Side-chain substitutions in a minibinder for a bacterial nuclear transport factor 2 family protein

How does a helix fit against a surface where broad aromatic rings and greasy side chains lie right beside charged ones? That was the problem posed by our target, a bacterial protein of the nuclear transport factor 2 family. Its site mixed tryptophans, tyrosine, methionine and leucine with lysines and acidic residues, many of them on loops. A binder had to cover nonpolar surface while leaving polar groups with either a partner or access to water.

The target sequence was: MKLQNVFIGVLCLACFTTVQAQSDKEQVQAAILDYVEGIYEVQPERIKRSVHPQLMKKGFWRPQDQSAYKDETVMTFDQLVELAGKWNAKGWLPEDAPKEIEIYDVLDKTAVAKLTAYWGVDYFHLAKYDDKWMITNVLWQSLPAQEKVAQND

The starting design, a 69-residue minibinder, was: DIAALKAALQRVMSELMYVQMLTVIHAGSSDELRDALARRDDELFAEFLSLKRQLRARFEAAGSDETVS

Predicted starting complex, target first:
């Protein structure tokens, strides 16, 4: 009688503790996956759940055949959500488009990571709100110039 | 040549993404700017479809050559 009640209580605590013990790093990676896959798969709801509404997103695009970057672009949360619903809506993106995630640091409340995607490189800041990791900042650029063809001279 | 077509396709797709970003960012701007962005989007998507068609034709030709040998 007493042992069964103790085992039931311990099991409930263990289940609760196991759920709360899910890695912060795994949650950070999941948020970044929601970001990139939300855009790739035309699922703007994944942006809404992984990105903080006060998002600060800015970046630089360079035409692949030019050396100069265009002026800085700035996007709000609502604009990013709209872009996620449009960008690949016609299914032009190749299936092997990169989703390379590199997490540099994860602390109790903040994290820093990098995504290499089809459009270029995104640097992320994330923060934890009520046990949920959300992207707060994106600083991005299109891919830098690859090494030059060795034709010089 | 397949490598050149793939490079051209990546260039077009990269600019298409950029034009779509600008279209979202400038949704509240002048009719002139919105119309210019829409026209560029149409041009890029037409070029994308053309390059995809050419690439598909080259893969089909290469596959046919491989089966002959």
């Amino acid at each position: 009688m007493k042992l069964q009640n103790v085992f039931i209580g311990v099991l409930c605590l263990a289940c609760f503790t196991t759920v709360q013990a899910q890695s912060d790093k795994e949650q950070v990676q999941a948020a970044i996956l929601d970001y990139v896959e939300g855009i790739y798969e035309v699922q703007p709801e994944r942006i809404k759940r992984s990105v903080h509404p006060q998002l600060m997103k800015k970046g630089f695009w360079r035409p692949q055949d030019q050396s100069a970057y265009k002026d800085e672009t700035v996007m709000t949360f609502d604009q990013l959500v709209e872009l996620a619903g449009k960008w690949n809506a016609k299914g032009w993106l190749p299936e092997d488009a990169p989703k390379e995630i590199e997490i540099y640091d994860v602390l109790d409340k903040t994290a820093v990571a990098k995504l290499t995607a089809y459009w270029g490189v995104d640097y992320f800041h994330l923060a934890k709100y009520d046990d949920k990791w959300m992207i707060t900042n994106v600083l991005w650029q299109s891919l830098p110039a690859q090494e030059k063809v060795a034709q010089n001279d | 040549d397949i490598a050149a077509l793939k490079a051209a396709l990546q260039r077009v797709m990269s600019e298409l993404m950029y034009v779509q970003m600008l279209t979202v960012i400038h949704a509240g701007s002048s009719d002139e700017l919105r119309d210019a962005l829409a026209r560029r989007d149409d041009e890029l998507f037409a070029e994308f479809l053309s390059l995809k068609r050419q690439l598909r034709a080259r893969f089909e030709a290469a596959g046919s050559d491989e089966t002959v040998s």

All structures and binding effects here were computed rather than measured.

In the starting model, the binder's first helix made most of the contacts, while its second helix contributed two phenylalanines. Each variant carried one substitution in the best design so far, which we will call the reference, and was compared with it.

1. Ser14→Tyr, in the binder's first helix, was predicted to reduce affinity relative to the starting design. The serine had hydrogen-bonded to target Trp61. Tyrosine instead lay against Trp61, Gln64 and Tyr118 and hydrogen-bonded to the Tyr118 backbone. Binder Gln10 and Met17 gained contacts too, but Glu15 lost target Trp61 and Met21 lost target Leu83. The new interactions apparently did not repay the loss of the old ones.

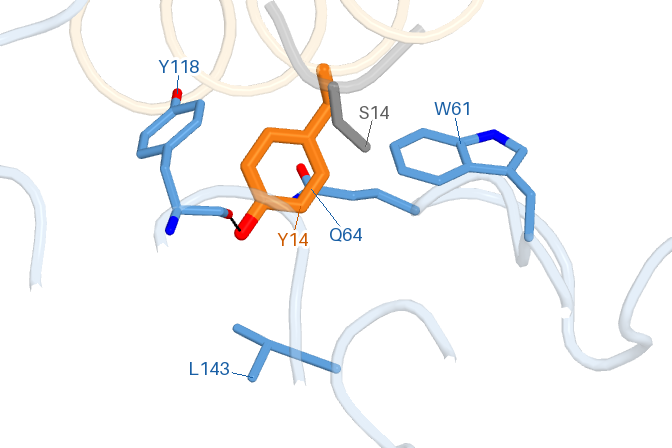
Ser14→Tyr is shown with the old side chain in gray, the new one in orange, and target Trp61, Gln64, Tyr118 and Leu143 in blue. In every panel, a dashed line is a polar contact in that particular model; the text counts only contacts that most of the models share.

2. Met21→Ser was flagged for a drop in predicted affinity. From the first helix, methionine had reached a hydrophobic cluster formed by target Met75, Leu83 and Trp140. Serine only grazed the first two and fell short of the tryptophan, so this small polar side chain probably left the cluster poorly covered.

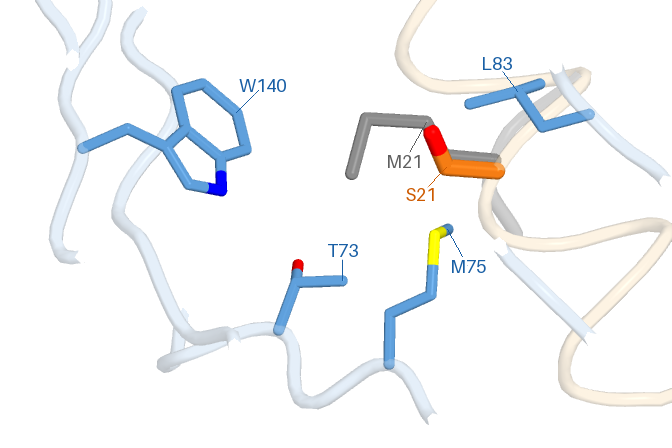
Met21→Ser is shown with target Thr73, Met75, Leu83 and Trp140.

3. For Ile25→Met, the takeaway was that modelled binding deteriorated. One turn along from binder Met21, isoleucine had rested on Met75 in a target strand. Methionine met target Thr73 instead, and binder Met13 lost its contact with target Trp92. Hydrophobicity alone seemed insufficient here, and isoleucine's compact, branched shape may have mattered.

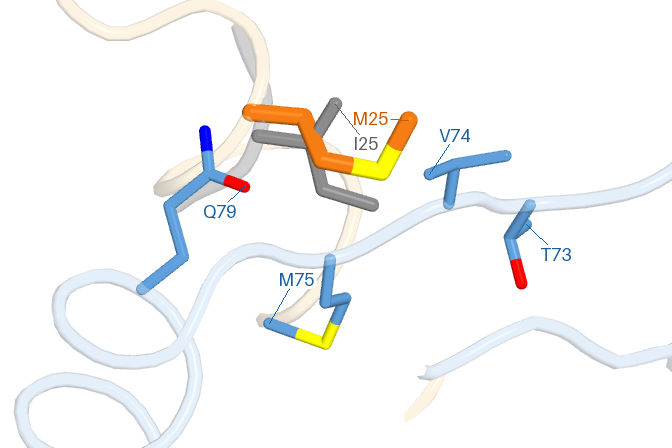
Ile25→Met appears beside target Thr73, Val74, Met75 and Gln79.

4. The model suggested that Glu15→Leu left affinity lower than before. Both side chains lay against Trp61 in a target loop. Elsewhere, binder Tyr18 lost target Lys70, and binder Met21 traded target Leu83 for Thr73. Leucine might seem a natural partner for an indole ring, and the local contact did not explain its poorer showing.

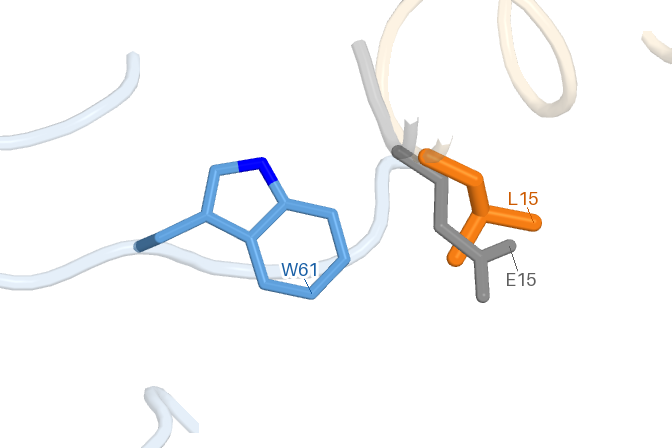
Glu15→Leu is drawn with target Trp61.

5. The Ser14→Phe variant was set against the reference, and its predicted binding was judged worse. The ring touched target Gln64 and Tyr118, but the hydrogen bond to Trp61 was gone. As with tyrosine, binder Glu15 lost target Trp61 and binder Met21 lost target Leu83. Both results suggested that a small hydrogen-bonding residue suited this spot better than an aromatic one.

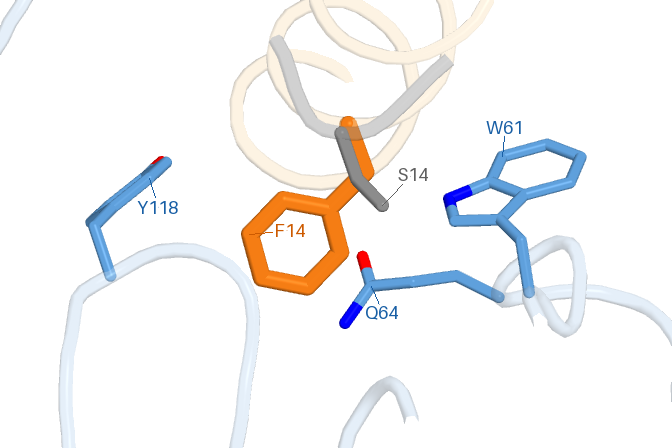
Ser14→Phe is shown among target Trp61, Gln64 and Tyr118.

6. Val24→Lys was predicted to reduce affinity sharply. This first-helix valine had nestled against Gln79, Glu82 and Leu83 on a target helix. Lysine kept the first two and formed a salt bridge with Glu82, but gave up Leu83. Binder Gln20 also gained a hydrogen bond to the target Trp87 backbone, while binder Met13 lost target Pro94. Charged groups pay to shed their water, so the salt bridge was plausibly a poor exchange for nonpolar packing.

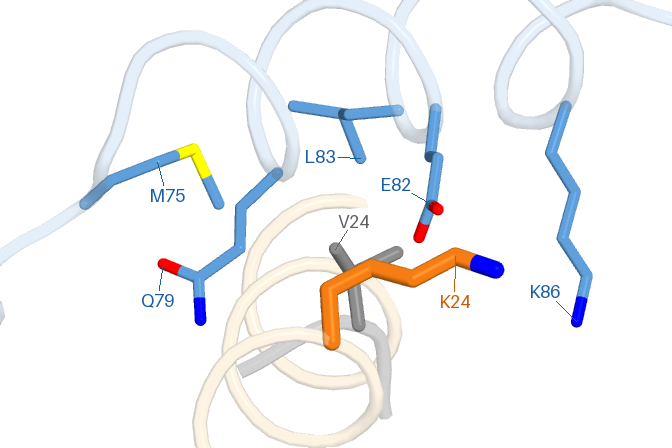
Val24→Lys appears with target Met75, Gln79, Glu82, Leu83 and Lys86.

7. Ile25→Glu was flagged for a steep fall in computed affinity. The contact with target Met75 vanished, and glutamate merely brushed Gln79. A new salt bridge between binder Asp42 and target Lys90 did not rescue the variant. Methionine at this position had also lost Met75, and putting a charge near that nonpolar surface may explain the heavier penalty.

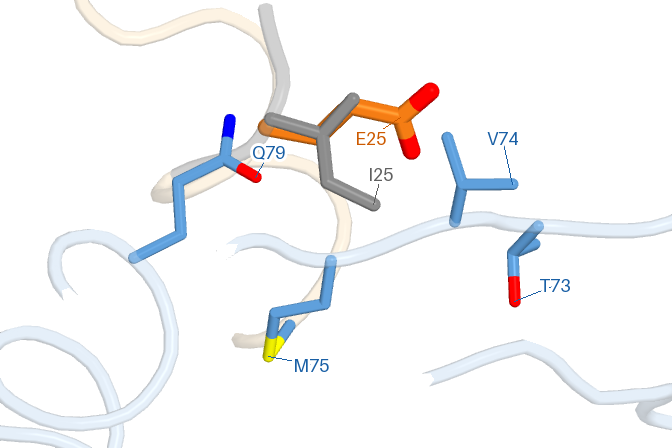
Ile25→Glu is drawn with target Thr73, Val74, Met75 and Gln79.

8. With Glu15→Ser, the message was that predicted binding weakened. Serine scarcely reached target Trp61, against which glutamate had lain. Lost reach could not be the whole story at this position, because leucine had kept the contact and also fared worse. Glutamate's combination of length and a charged tip may have been what counted.

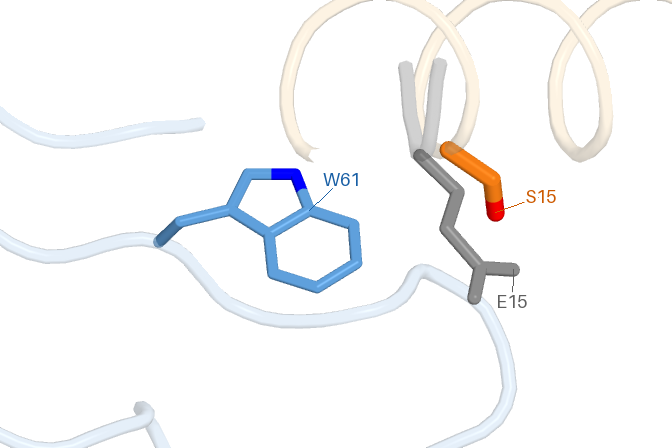
Glu15→Ser appears next to target Trp61.

9. The model suggested that Phe45→Leu left affinity about where it was. On the binder's second helix, phenylalanine had leaned on target Lys90, whereas leucine touched Trp92. The first helix gained some contacts and lost others, so the changes may have roughly cancelled. The starting design remained the reference.

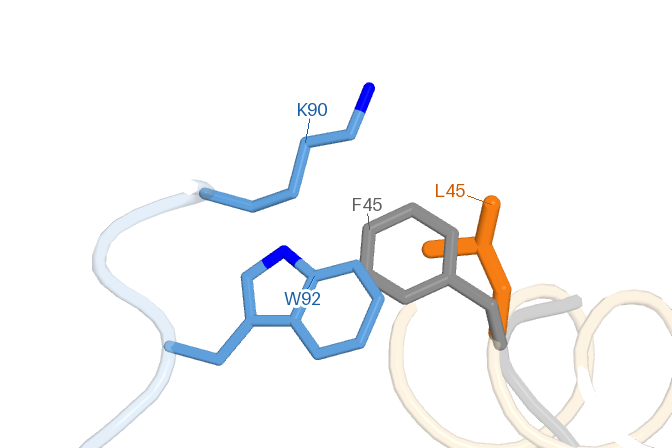
Phe45→Leu is shown with target Lys90 and Trp92.

10. The Gln20→Val variant was compared with the reference, and its computed binding was judged better. In the first helix, glutamine had contacted target Trp87. Valine kept that contact and added Lys86, while binder Met21 picked up target Thr73. A compact nonpolar group probably fitted the indole and the lysine's hydrocarbon stem without the cost of burying an amide. This variant became the reference.

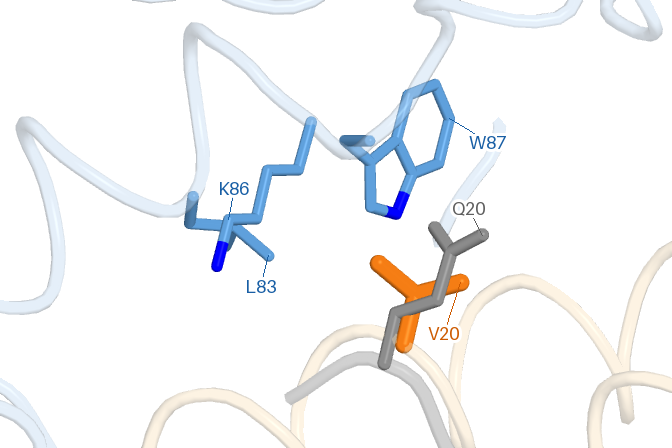
Gln20→Val is drawn beside target Leu83, Lys86 and Trp87.

11. Met13→Lys was predicted to roughly preserve the affinity of the new reference. The first-helix methionine had touched Trp92, Pro94 and Tyr118 in the target's loops. Lysine lost the proline but held both aromatic residues, suggesting that its long stem could stand in for methionine and that a positive charge was tolerated. The substitution was not carried forward.

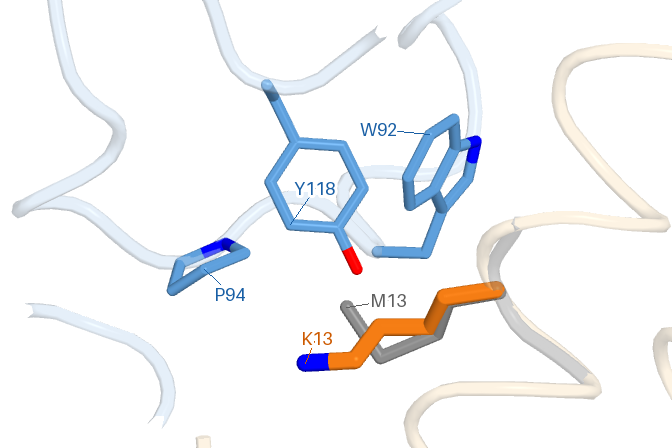
Met13→Lys appears among target Trp92, Pro94 and Tyr118.

12. For Phe45→His, predicted affinity came out essentially flat. Histidine retained phenylalanine's contact with target Lys90 and added Trp92, which binder Leu49 now reached as well. Meanwhile, binder Met13, Ser14 and Met17 lost target Pro94, Gln64 and Trp92, respectively. Taken with the leucine result, this suggested a permissive position, and the reference kept Phe45.

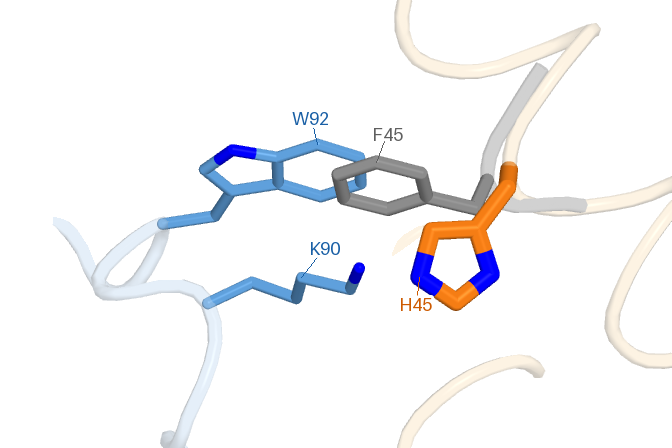
Phe45→His is shown beside target Lys90 and Trp92.

13. The takeaway for Val20→Trp was that modelled binding deteriorated greatly. Tryptophan still touched target Trp87 but lost valine's contact with Lys86. Along the helix, binder Ser14, Met17 and Ile25 parted from target Gln64, Trp92 and Thr73, respectively. Such widespread losses suggested that the large ring disturbed the seating of the whole helix.

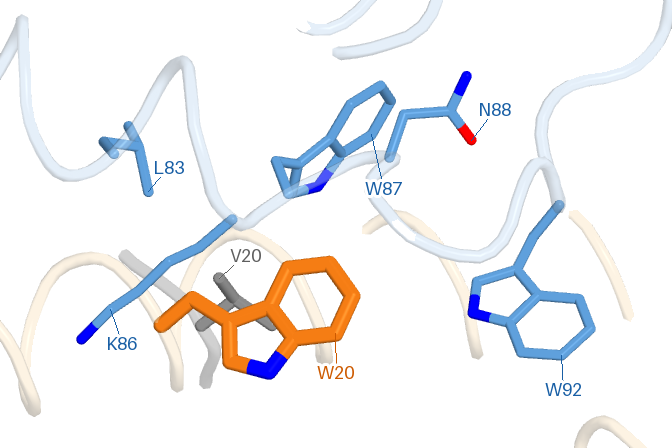
Val20→Trp is drawn with target Leu83, Lys86, Trp87, Asn88 and Trp92.

14. The model suggested that Val24→Asn left affinity far lower than before. Asparagine hydrogen-bonded to the backbone of target Gln79 and still touched Leu83, but no longer met Glu82. Binder Met17, Val20 and Ile25 also lost target Trp119, Trp87 and Thr73, respectively. Lysine and asparagine had each gained a polar interaction and fared much worse, pointing to a need for nonpolar packing here.

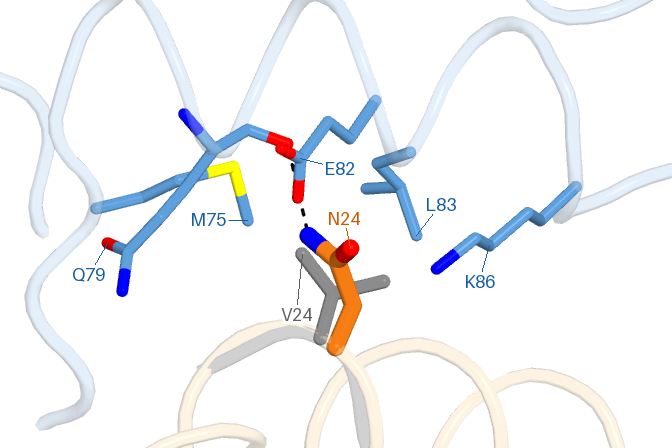
Val24→Asn appears with target Met75, Gln79, Glu82, Leu83 and Lys86.

15. The Met13→Arg variant was weighed against the reference, and its predicted binding was judged better. Arginine preserved methionine's contacts with target Trp92, Pro94 and Tyr118 and added a hydrogen bond to the Trp92 backbone. Since lysine had brought no gain, the likely advantage lay in the reach and hydrogen-bonding geometry of the guanidinium group more than in charge alone. Arg13 joined Val20 in the reference.

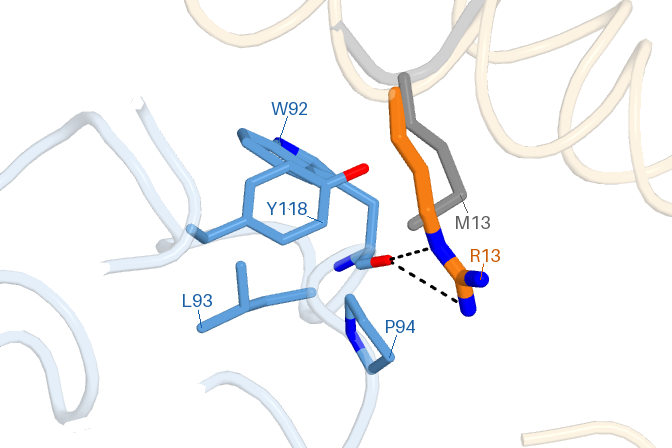
Met13→Arg is shown with target Trp92, Leu93, Pro94 and Tyr118.

16. Leu16→Lys was predicted to reduce affinity relative to that reference. Either side chain reached target Trp92 from the first helix, but with lysine, binder Ser14, Met17 and Val24 lost target Gln64, Trp92 and Met75, respectively. Leucine may have offered the ring a better nonpolar surface and helped to seat the helix. It stayed in the reference.

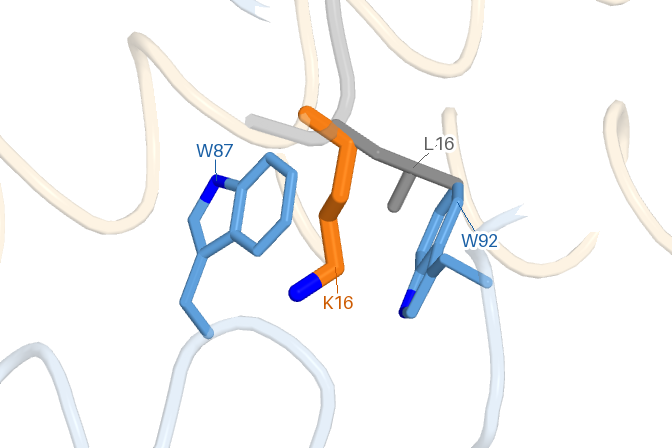
Leu16→Lys is drawn beside target Trp87 and Trp92.

17. Met17→Gly was flagged for a rise in predicted affinity. Methionine had projected from the first helix among target Trp87, Trp92, Trp119 and Trp140. Glycine gave up that packing, and its own backbone hydrogen-bonded to Trp87. Glycine usually destabilizes a helix, but removing the side chain may have relieved crowding and let the backbone approach the tryptophan. The substitution was carried forward.

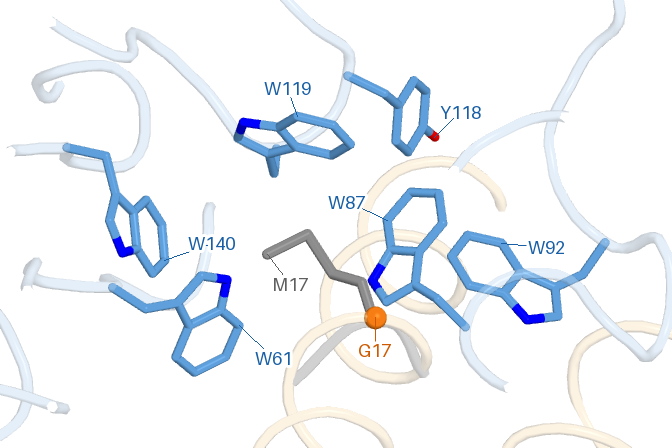
Met17→Gly appears among target Trp61, Trp87, Trp92, Tyr118, Trp119 and Trp140.

The best design overall combined Met13→Arg, Met17→Gly and Gln20→Val. It was predicted to bind far better than the starting design, and its interface was modelled with confidence.

Its sequence was: DIAALKAALQRVRSELGYVVMLTVIHAGSSDELRDALARRDDELFAEFLSLKRQLRARFEAAGSDETVS

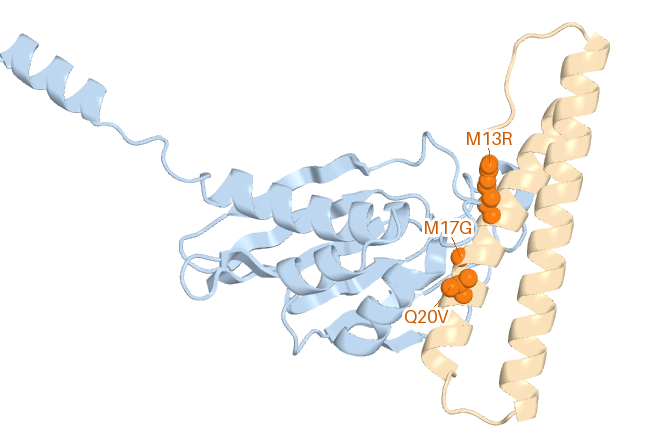
The whole final complex is shown with the target in pale blue, the binder in pale orange and the side chains that differ from the start as orange spheres.

So what did this target want from a binder? The predictions favored an interface carried mainly by the first helix, with a nonpolar stretch of closely fitting side chains. Binder Val20 lay against target Lys86 and Trp87, binder Met21 reached target Met75 and Trp140, and the branched Val24 and Ile25 covered the target surface around Thr73, Met75 and Leu83.

Among the target's aromatic residues, the predictions favored arginine at binder position 13 for packing plus a hydrogen bond to the target backbone, and serine at 14 for its hydrogen bond to target Trp61. They also favored glutamate at 15, leucine at 16 and no side chain at 17. On the second helix, position 45 accepted phenylalanine, leucine or histidine about equally. Binder Gln10, Arg11, Tyr18, Asp41 and Phe48 made contacts in the final model but were never varied.

The changes to avoid, by these predictions, were aromatic bulk at 14 or 20, leucine or serine at 15, lysine at 16, a small polar residue at 21, methionine at 25, and polar or charged groups at 24 or 25. New polar interactions did not make up for a poorer fit along the nonpolar stretch.